Biochemist: A lone tyrosine stands out in this site on Gene 3 protein, among hydrophobic residues and several glutamates. The binder is a nanobody, with residues numbered sequentially along each chain.

Target: MAQMQATHTIEGFLAVEVAPRAFVAENGHVLTRLSATKWGGGEGLEILNYEGPGTVEVSDEKLAEAQRASEVEAELRREVGKE

Starting nanobody: QVQLVESGGGSAQPGGSLRLSCAVSGSTSSILAAGWFRQAPGKQRELVARIISSNGSTNYADSVKGRFTISRDNGWNTVYLQSNSLKPEDSAVYYCNVISRSSIPGRARDYWGQGTQVTVSS

Backbone model:
């Protein structure tokens, strides 16, 4: 488990992009850019760049979950030819 | 832009209470989250409490859970920290913090107040 410097906010929660297009948020959720788009009520969840002192606690479990989610999203993007 | 002014600090006896207030002015509709941090002499600034604008979720440092409560008014014009069961180790300068959408598209940024001193006698 590690405190990592936040890279983004997602709907106001601090979040860290720990793998391509995958985030661990301070509330413990793992999100991808694709899943954030689908869950935001038609407009997607708001993801903003953040450069400040805030940190997020990232467990090994959440890191691994985010890494796997990143790989799944990459596969989906190759399948639809949007890469 | 957002400006923050803390008030309500002062001296307390152990077991006492103080209510800190943070007056928020400027573009309050852009607020994403608010929080209280504190810094004692010779220590790093630490998070005390945060509240998220989108859903009201709160988070507290373990050292204050059950004793401190963060809240705000409906317009985000004032953010509060109700600090109960105070201990000498709670003595610090308390800073209000807001994270808001920046004027630069796609960015969020912090705003900080100047701080208010809380002193709990030992």
């Amino acid at each position: 488990m590690a405190q990592m410097q936040a890279t983004h906010t997602i709907e106001g929660f601090l979040a860290v992009e720990v793998a391509p297009r995958a985030f661990v948020a301070e509330n413990g959720h793992v999100l991808t850019r694709l899943s954030a788009t689908k869950w935001g009520g038609g407009e997607g969840l708001e993801i903003l760049n953040y450069e400040g002192p805030g940190t997020v606690e990232v467990s090994d479990e959440k890191l691994a979950e985010a890494q796997r989610a990143s790989e799944v999203e990459a596969e989906l993007r190759r399948e639809v030819g949007k890469e | 832009q957002v400006q923050l002014v803390e008030s309500g600090g002062g001296s307390a006896q152990p077991g006492g209470s103080l209510r800190l207030s943070c007056a928020v002015s400027g573009s309050t509709s852009s607020i994403l989250a608010a929080g209280w941090f504190r810094q004692a002499p010779g220590k790093q600034r630490e998070l005390v409490a945060r509240i998220i604008s989108s859903n009201g979720s709160t988070n507290y440092a373990d050292s204050v859970k059950g004793r401190f409560t963060i809240s705000r008014d409906n317009g985000w014009n004032t953010v509060y920290l109700q600090s109960n069961s105070l201990k000498p180790e709670d003595s610090a300068v308390y800073y209000c913090n807001v994270i808001s959408r920046s004027s630069i598209p796609g960015r969020a940024r912090d705003y900080w107040g100047q701080g208010t001193q809380v002193t709990v006698s030992s």

How do they meet?

Structural biologist: All structures and binding effects here are computed, with no binder made or tested. That tyrosine, the target's Y50, contacts I99 and D110 in the binder's CDR3, while G106 and A108 form backbone hydrogen bonds with target N49. Binder R101 pairs with target E46. In CDR2, the binder's own residue 50, an arginine, pairs with target E26, and I52 rests against target G12 and F13. This design is the initial baseline.

Biochemist: What's the binding verdict on A108V with D110F?

Structural biologist: Unfavorable: predicted binding is far weaker. A108 lies against target L48 and D110 hydrogen-bonds to Y50, but the variant has no reliable placement. Phenylalanine cannot make that bond, and valine may crowd the neighboring strand.

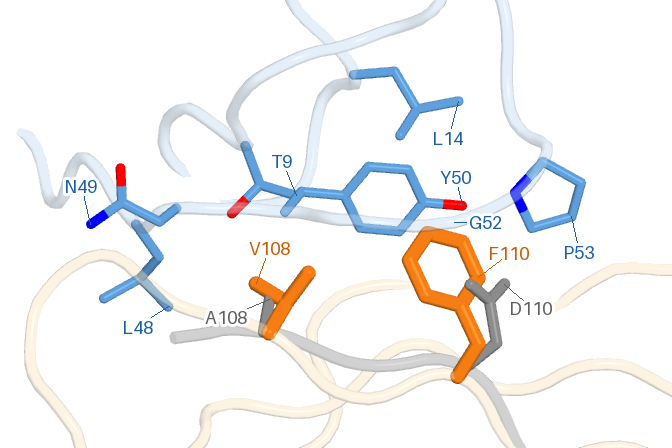
D110F and A108V overlaid on the earlier pose near target L48, N49 and Y50, with old side chains gray, new ones orange and target residues blue. These views use one predicted model apiece and draw its polar contacts as dashes; the text counts only contacts that most of the models share.

Biochemist: Are A33V, R50Y and A108D expected to increase affinity?

Structural biologist: No, a large decrease is expected, with no dependable pose. A33, in CDR1, only grazes target G12, whereas R50 hydrogen-bonds to its backbone, touches L14 and pairs with E26. Tyrosine gives up that charge, and D108 would put an acid beside hydrophobic L48. Either could be costly.

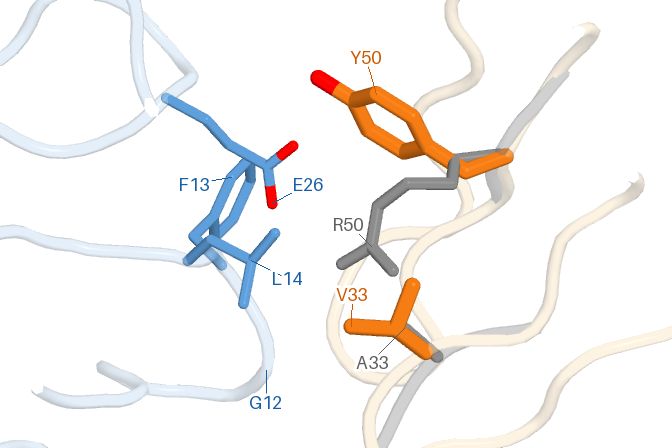
R50Y and A33V overlaid on the earlier pose near target G12, L14 and E26.

Biochemist: Do R50E and I52Q reduce binding?

Structural biologist: Yes, sharply in the prediction, and the pose becomes uncertain. Glutamate would face target E26 with a like charge, while glutamine would make the contact with G12 and F13 more polar.

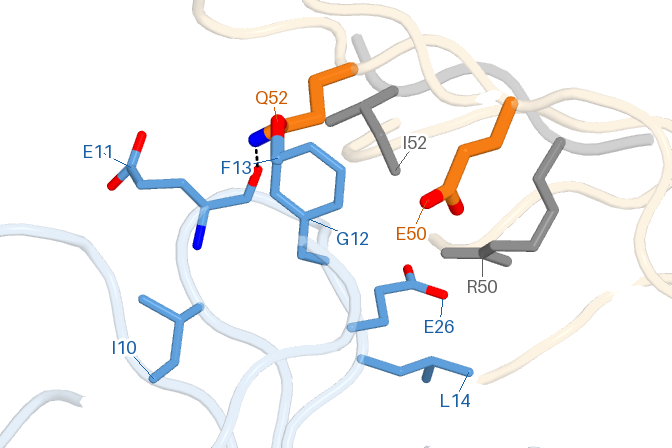
I52Q and R50E with target G12, F13 and E26.

Biochemist: Are A33S, S53A and D110T together neutral?

Structural biologist: No, they are predicted to be detrimental. Residue 33 still just brushes target G12, and 53 has no lasting contact either way. T110 trades aspartate's hydrogen bond and packing with Y50 for contact with P53, and binder I99 loses L14. Those losses are the likeliest explanation.

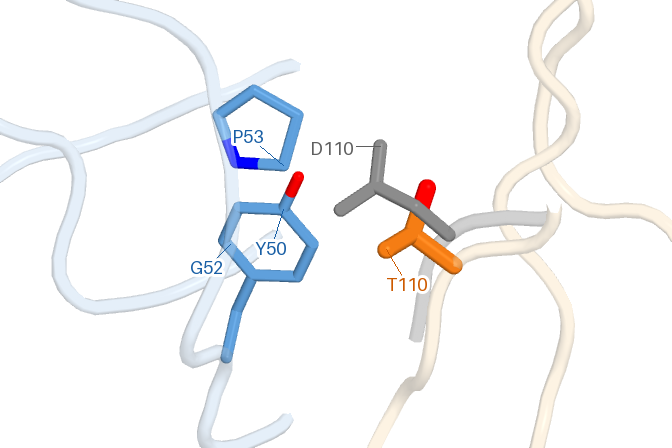
D110T with target Y50, G52 and P53.

Biochemist: How does a design with R50K, S57P and I99T fare against the baseline?

Structural biologist: It fares worse in the model. K50 keeps the bonds to target G12 and E26, and P57 touches F13 as serine does. However, both K50 and the smaller T99 lose contact with L14, suggesting that covering this leucine matters.

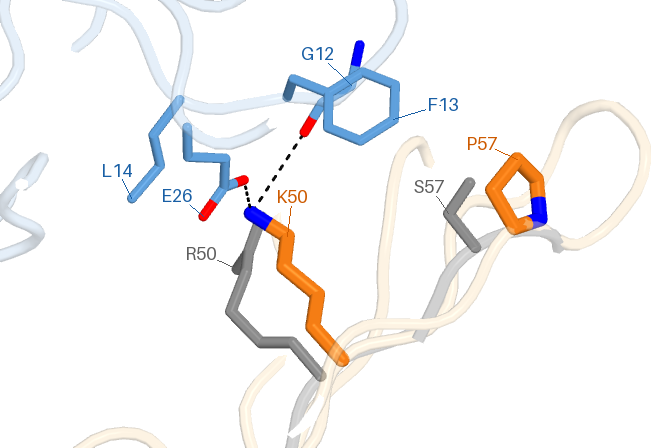
R50K and S57P with target G12, F13, L14 and E26.

Biochemist: What's the verdict on L32M with S54K?

Structural biologist: Favorable: stronger predicted binding, making this the new baseline. M32 settles against target G12 and L48, which leucine only skims. Residue 54 goes from grazing E11 to forming a salt bridge with it, a good use of lysine's reach and charge. Binder Q44 and L47 also gain contacts with target Q3 and E26, while S57 leaves F13, so the credit is hard to divide.

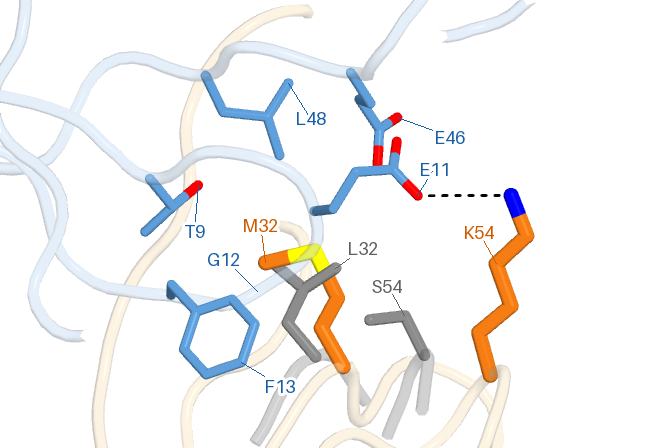
L32M and S54K with target E11, G12 and L48.

Biochemist: Should M32L with A108S increase affinity?

Structural biologist: No, little difference is expected, and the baseline stays. Restoring leucine loosens the contacts with target G12 and L48. S108 keeps alanine's contacts and adds a hydrogen bond to T9, while binder R107 pairs with E51. Gains and losses may cancel, or both may be small.

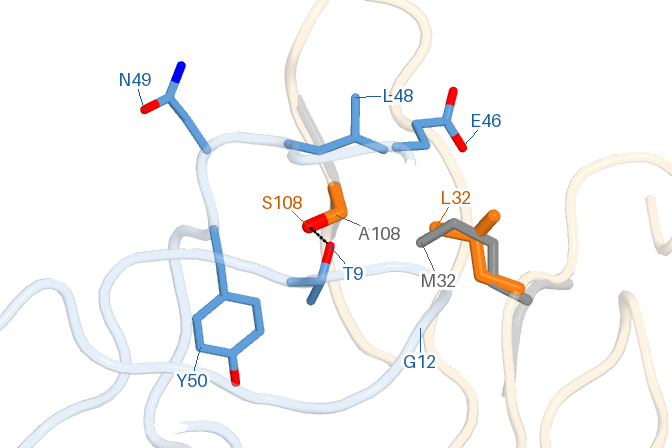
A108S and M32L with target T9, G12, L48 and N49.

Biochemist: Do R50E and K54H reduce binding?

Structural biologist: Yes, the predicted drop is large, and no convincing pose emerges. The baseline's salt bridges to target E26 and E11 are both at stake: glutamate reverses one charge, and histidine is shorter than lysine and usually neutral.

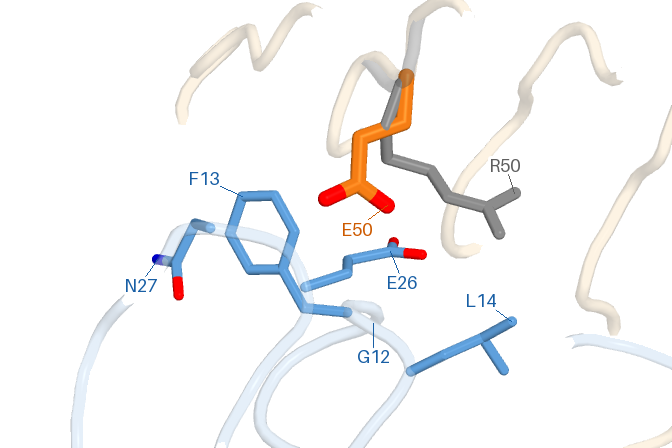
R50E overlaid on the earlier pose near target F13 and E26.

Biochemist: Is the combination of K54R, G106P and D110L neutral?

Structural biologist: No, it is computed to be severely detrimental, with the placement unresolved. Arginine could in principle still pair with target E11. I suspect the other two more: proline constrains the backbone that bonds to N49, and leucine cannot hydrogen-bond to Y50.

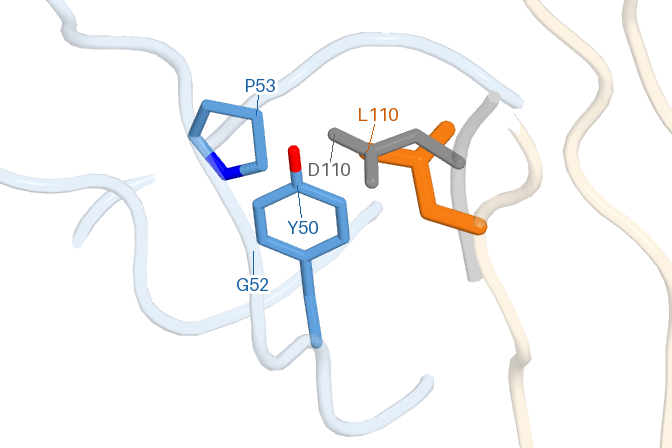
D110L with target Y50, G52 and P53.

Biochemist: How does G106P with A108V compare with the baseline?

Structural biologist: It fares far worse in the prediction. V108 still touches target T9 and L48, but both positions lose their backbone hydrogen bonds to N49, and P106 has no persistent contact. Proline lacks an amide hydrogen and valine branches close to the backbone, so either might disrupt this pairing.

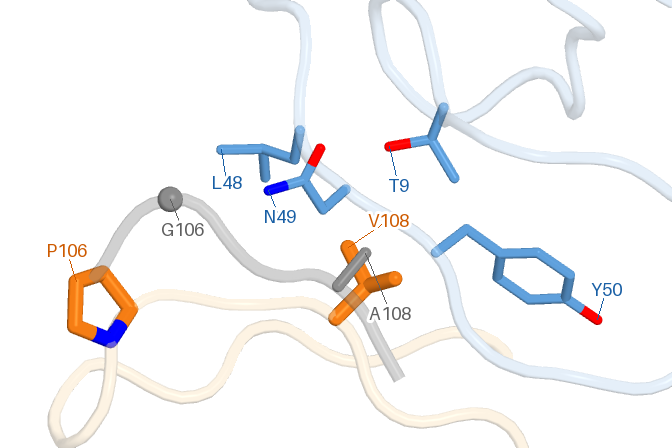
A108V and G106P with target T9, L48 and N49.

Biochemist: What's the verdict on S57L with A108I?

Structural biologist: Unfavorable: much weaker predicted binding, without a trustworthy pose. S57 hardly reaches target F13, whereas A108 sits against T9 and L48 and bonds to N49. Isoleucine may be too bulky there, consistent with the valine designs, though L57 could contribute.

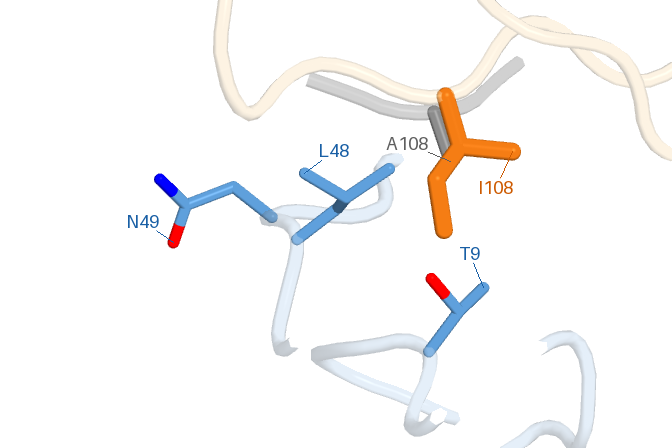
A108I overlaid on the earlier pose near target T9, L48 and N49.

Biochemist: Are M32L, A33R and A108S expected to increase affinity?

Structural biologist: Yes, an increase is expected, and this becomes the baseline. Where alanine touches target G12, R33 reaches L14 and forms a salt bridge with E26. L32 makes only glancing contacts, and S108 adds hydrogen bonds to T9 and the N49 backbone. Binder Q44 and L47 lose their contacts, while I99 gains Y50. Since M32L and A108S alone make little difference, the gain points to A33R, probably because arginine supplies both a positive charge and a long stem for packing.

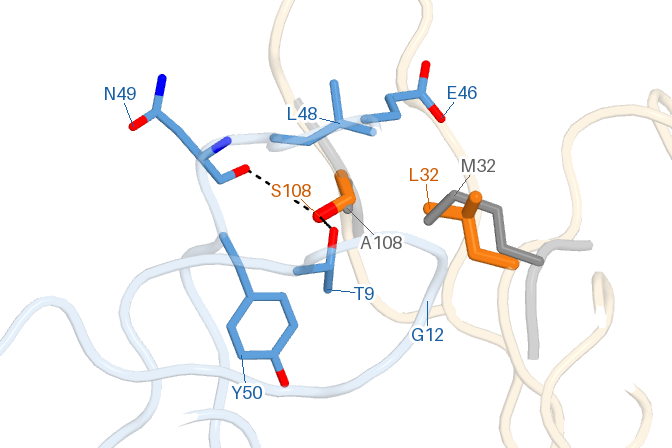
A108S and M32L with target T9, G12, L48 and N49.

Biochemist: Do S53A and N55W reduce binding?

Structural biologist: No, they increase predicted binding, and both join the baseline. N55 touches only target F13, while the broad tryptophan ring spans E11, F13 and L45. Binder I52 regains G12 as S57 leaves F13. Residue 53 still has no stable contact, so tryptophan is the likelier cause, although it is not isolated.

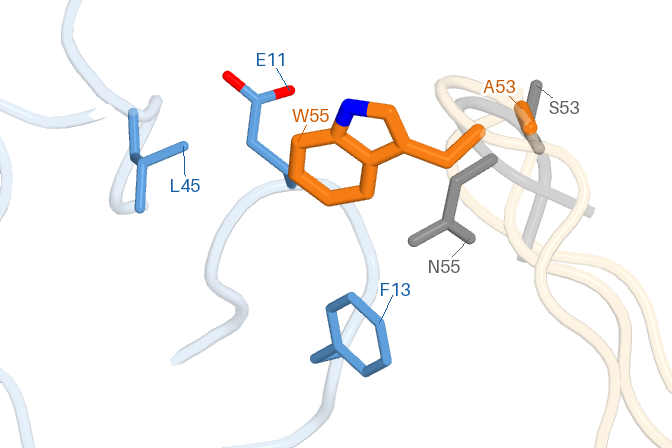
N55W and S53A with target E11, F13 and L45.

Biochemist: Is I99V with D110S neutral?

Structural biologist: No, it is modelled as detrimental. The shorter V99 keeps target Y50 but loses L14. S110 also touches Y50, but without aspartate's hydrogen bond. Gains elsewhere, including binder W112 against target P53, apparently do not compensate.

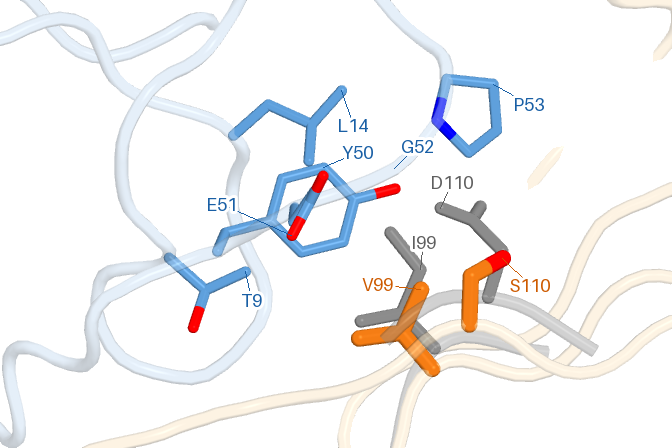
D110S and I99V with target L14, Y50 and P53.

Biochemist: How does R33H with W55K fare against the baseline?

Structural biologist: Far worse, by prediction. R33 bonds to the target's G12 backbone, covers L14 and pairs with E26, while histidine merely grazes G12 and E26. K55 keeps none of tryptophan's contacts, even with acidic E11 nearby, and binder I52 loses G12. New CDR3 contacts with target E51 seem a poor exchange.

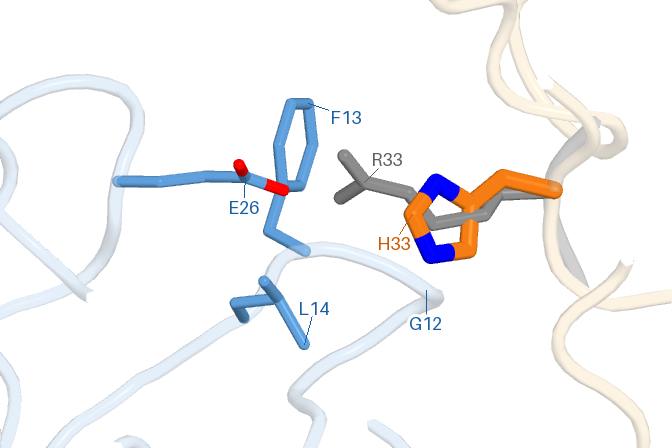
R33H with target G12, L14 and E26.

Biochemist: What's the verdict on R50I with I52L?

Structural biologist: Unfavorable: weaker predicted binding. L52 preserves the packing against target G12 and F13, but I50 loses F13 and the E26 salt bridge. That suggests R50 remains useful even with R33 serving the same glutamate.

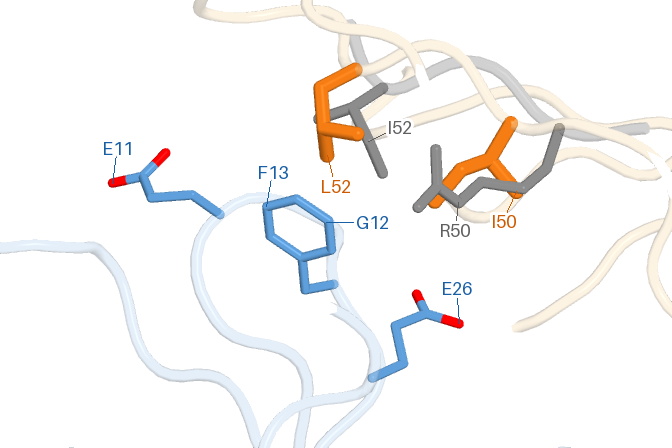
I52L and R50I with target G12, F13 and E26.

Biochemist: Which design comes out best overall?

Structural biologist: The one carrying A33R, S53A, S54K, N55W and A108S, with leucine restored at 32. It has a confidently modelled interface and is predicted to bind far better than the start.

Final nanobody: QVQLVESGGGSAQPGGSLRLSCAVSGSTSSILRAGWFRQAPGKQRELVARIIAKWGSTNYADSVKGRFTISRDNGWNTVYLQSNSLKPEDSAVYYCNVISRSSIPGRSRDYWGQGTQVTVSS

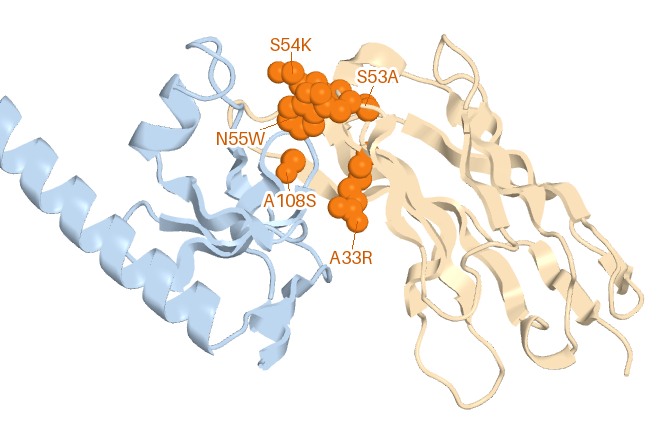
The final complex, with the target pale blue, the binder pale orange and side chains that differ from the start as orange spheres.

Biochemist: So what does this target want from a binder?

Structural biologist: The predictions favor long, positive side chains facing its glutamates: binder R33 and R50 at E26, K54 at E11, and R101 at E46. They also favor hydrophobic cover, with I52 on target G12 and F13, W55 across F13 and L45, and I99 spanning L14 and Y50. In CDR3, they favor G106 and a small residue at 108, serine or alanine, for backbone pairing with target N49, plus D110 to hydrogen-bond to Y50.

They argue against replacing the arginine at binder position 50, especially with an acid, and against proline at 106, branched or acidic residues at 108, shortening I99, or giving up R33, W55 or D110. Those warnings all come from combined changes, so each position's share is an inference.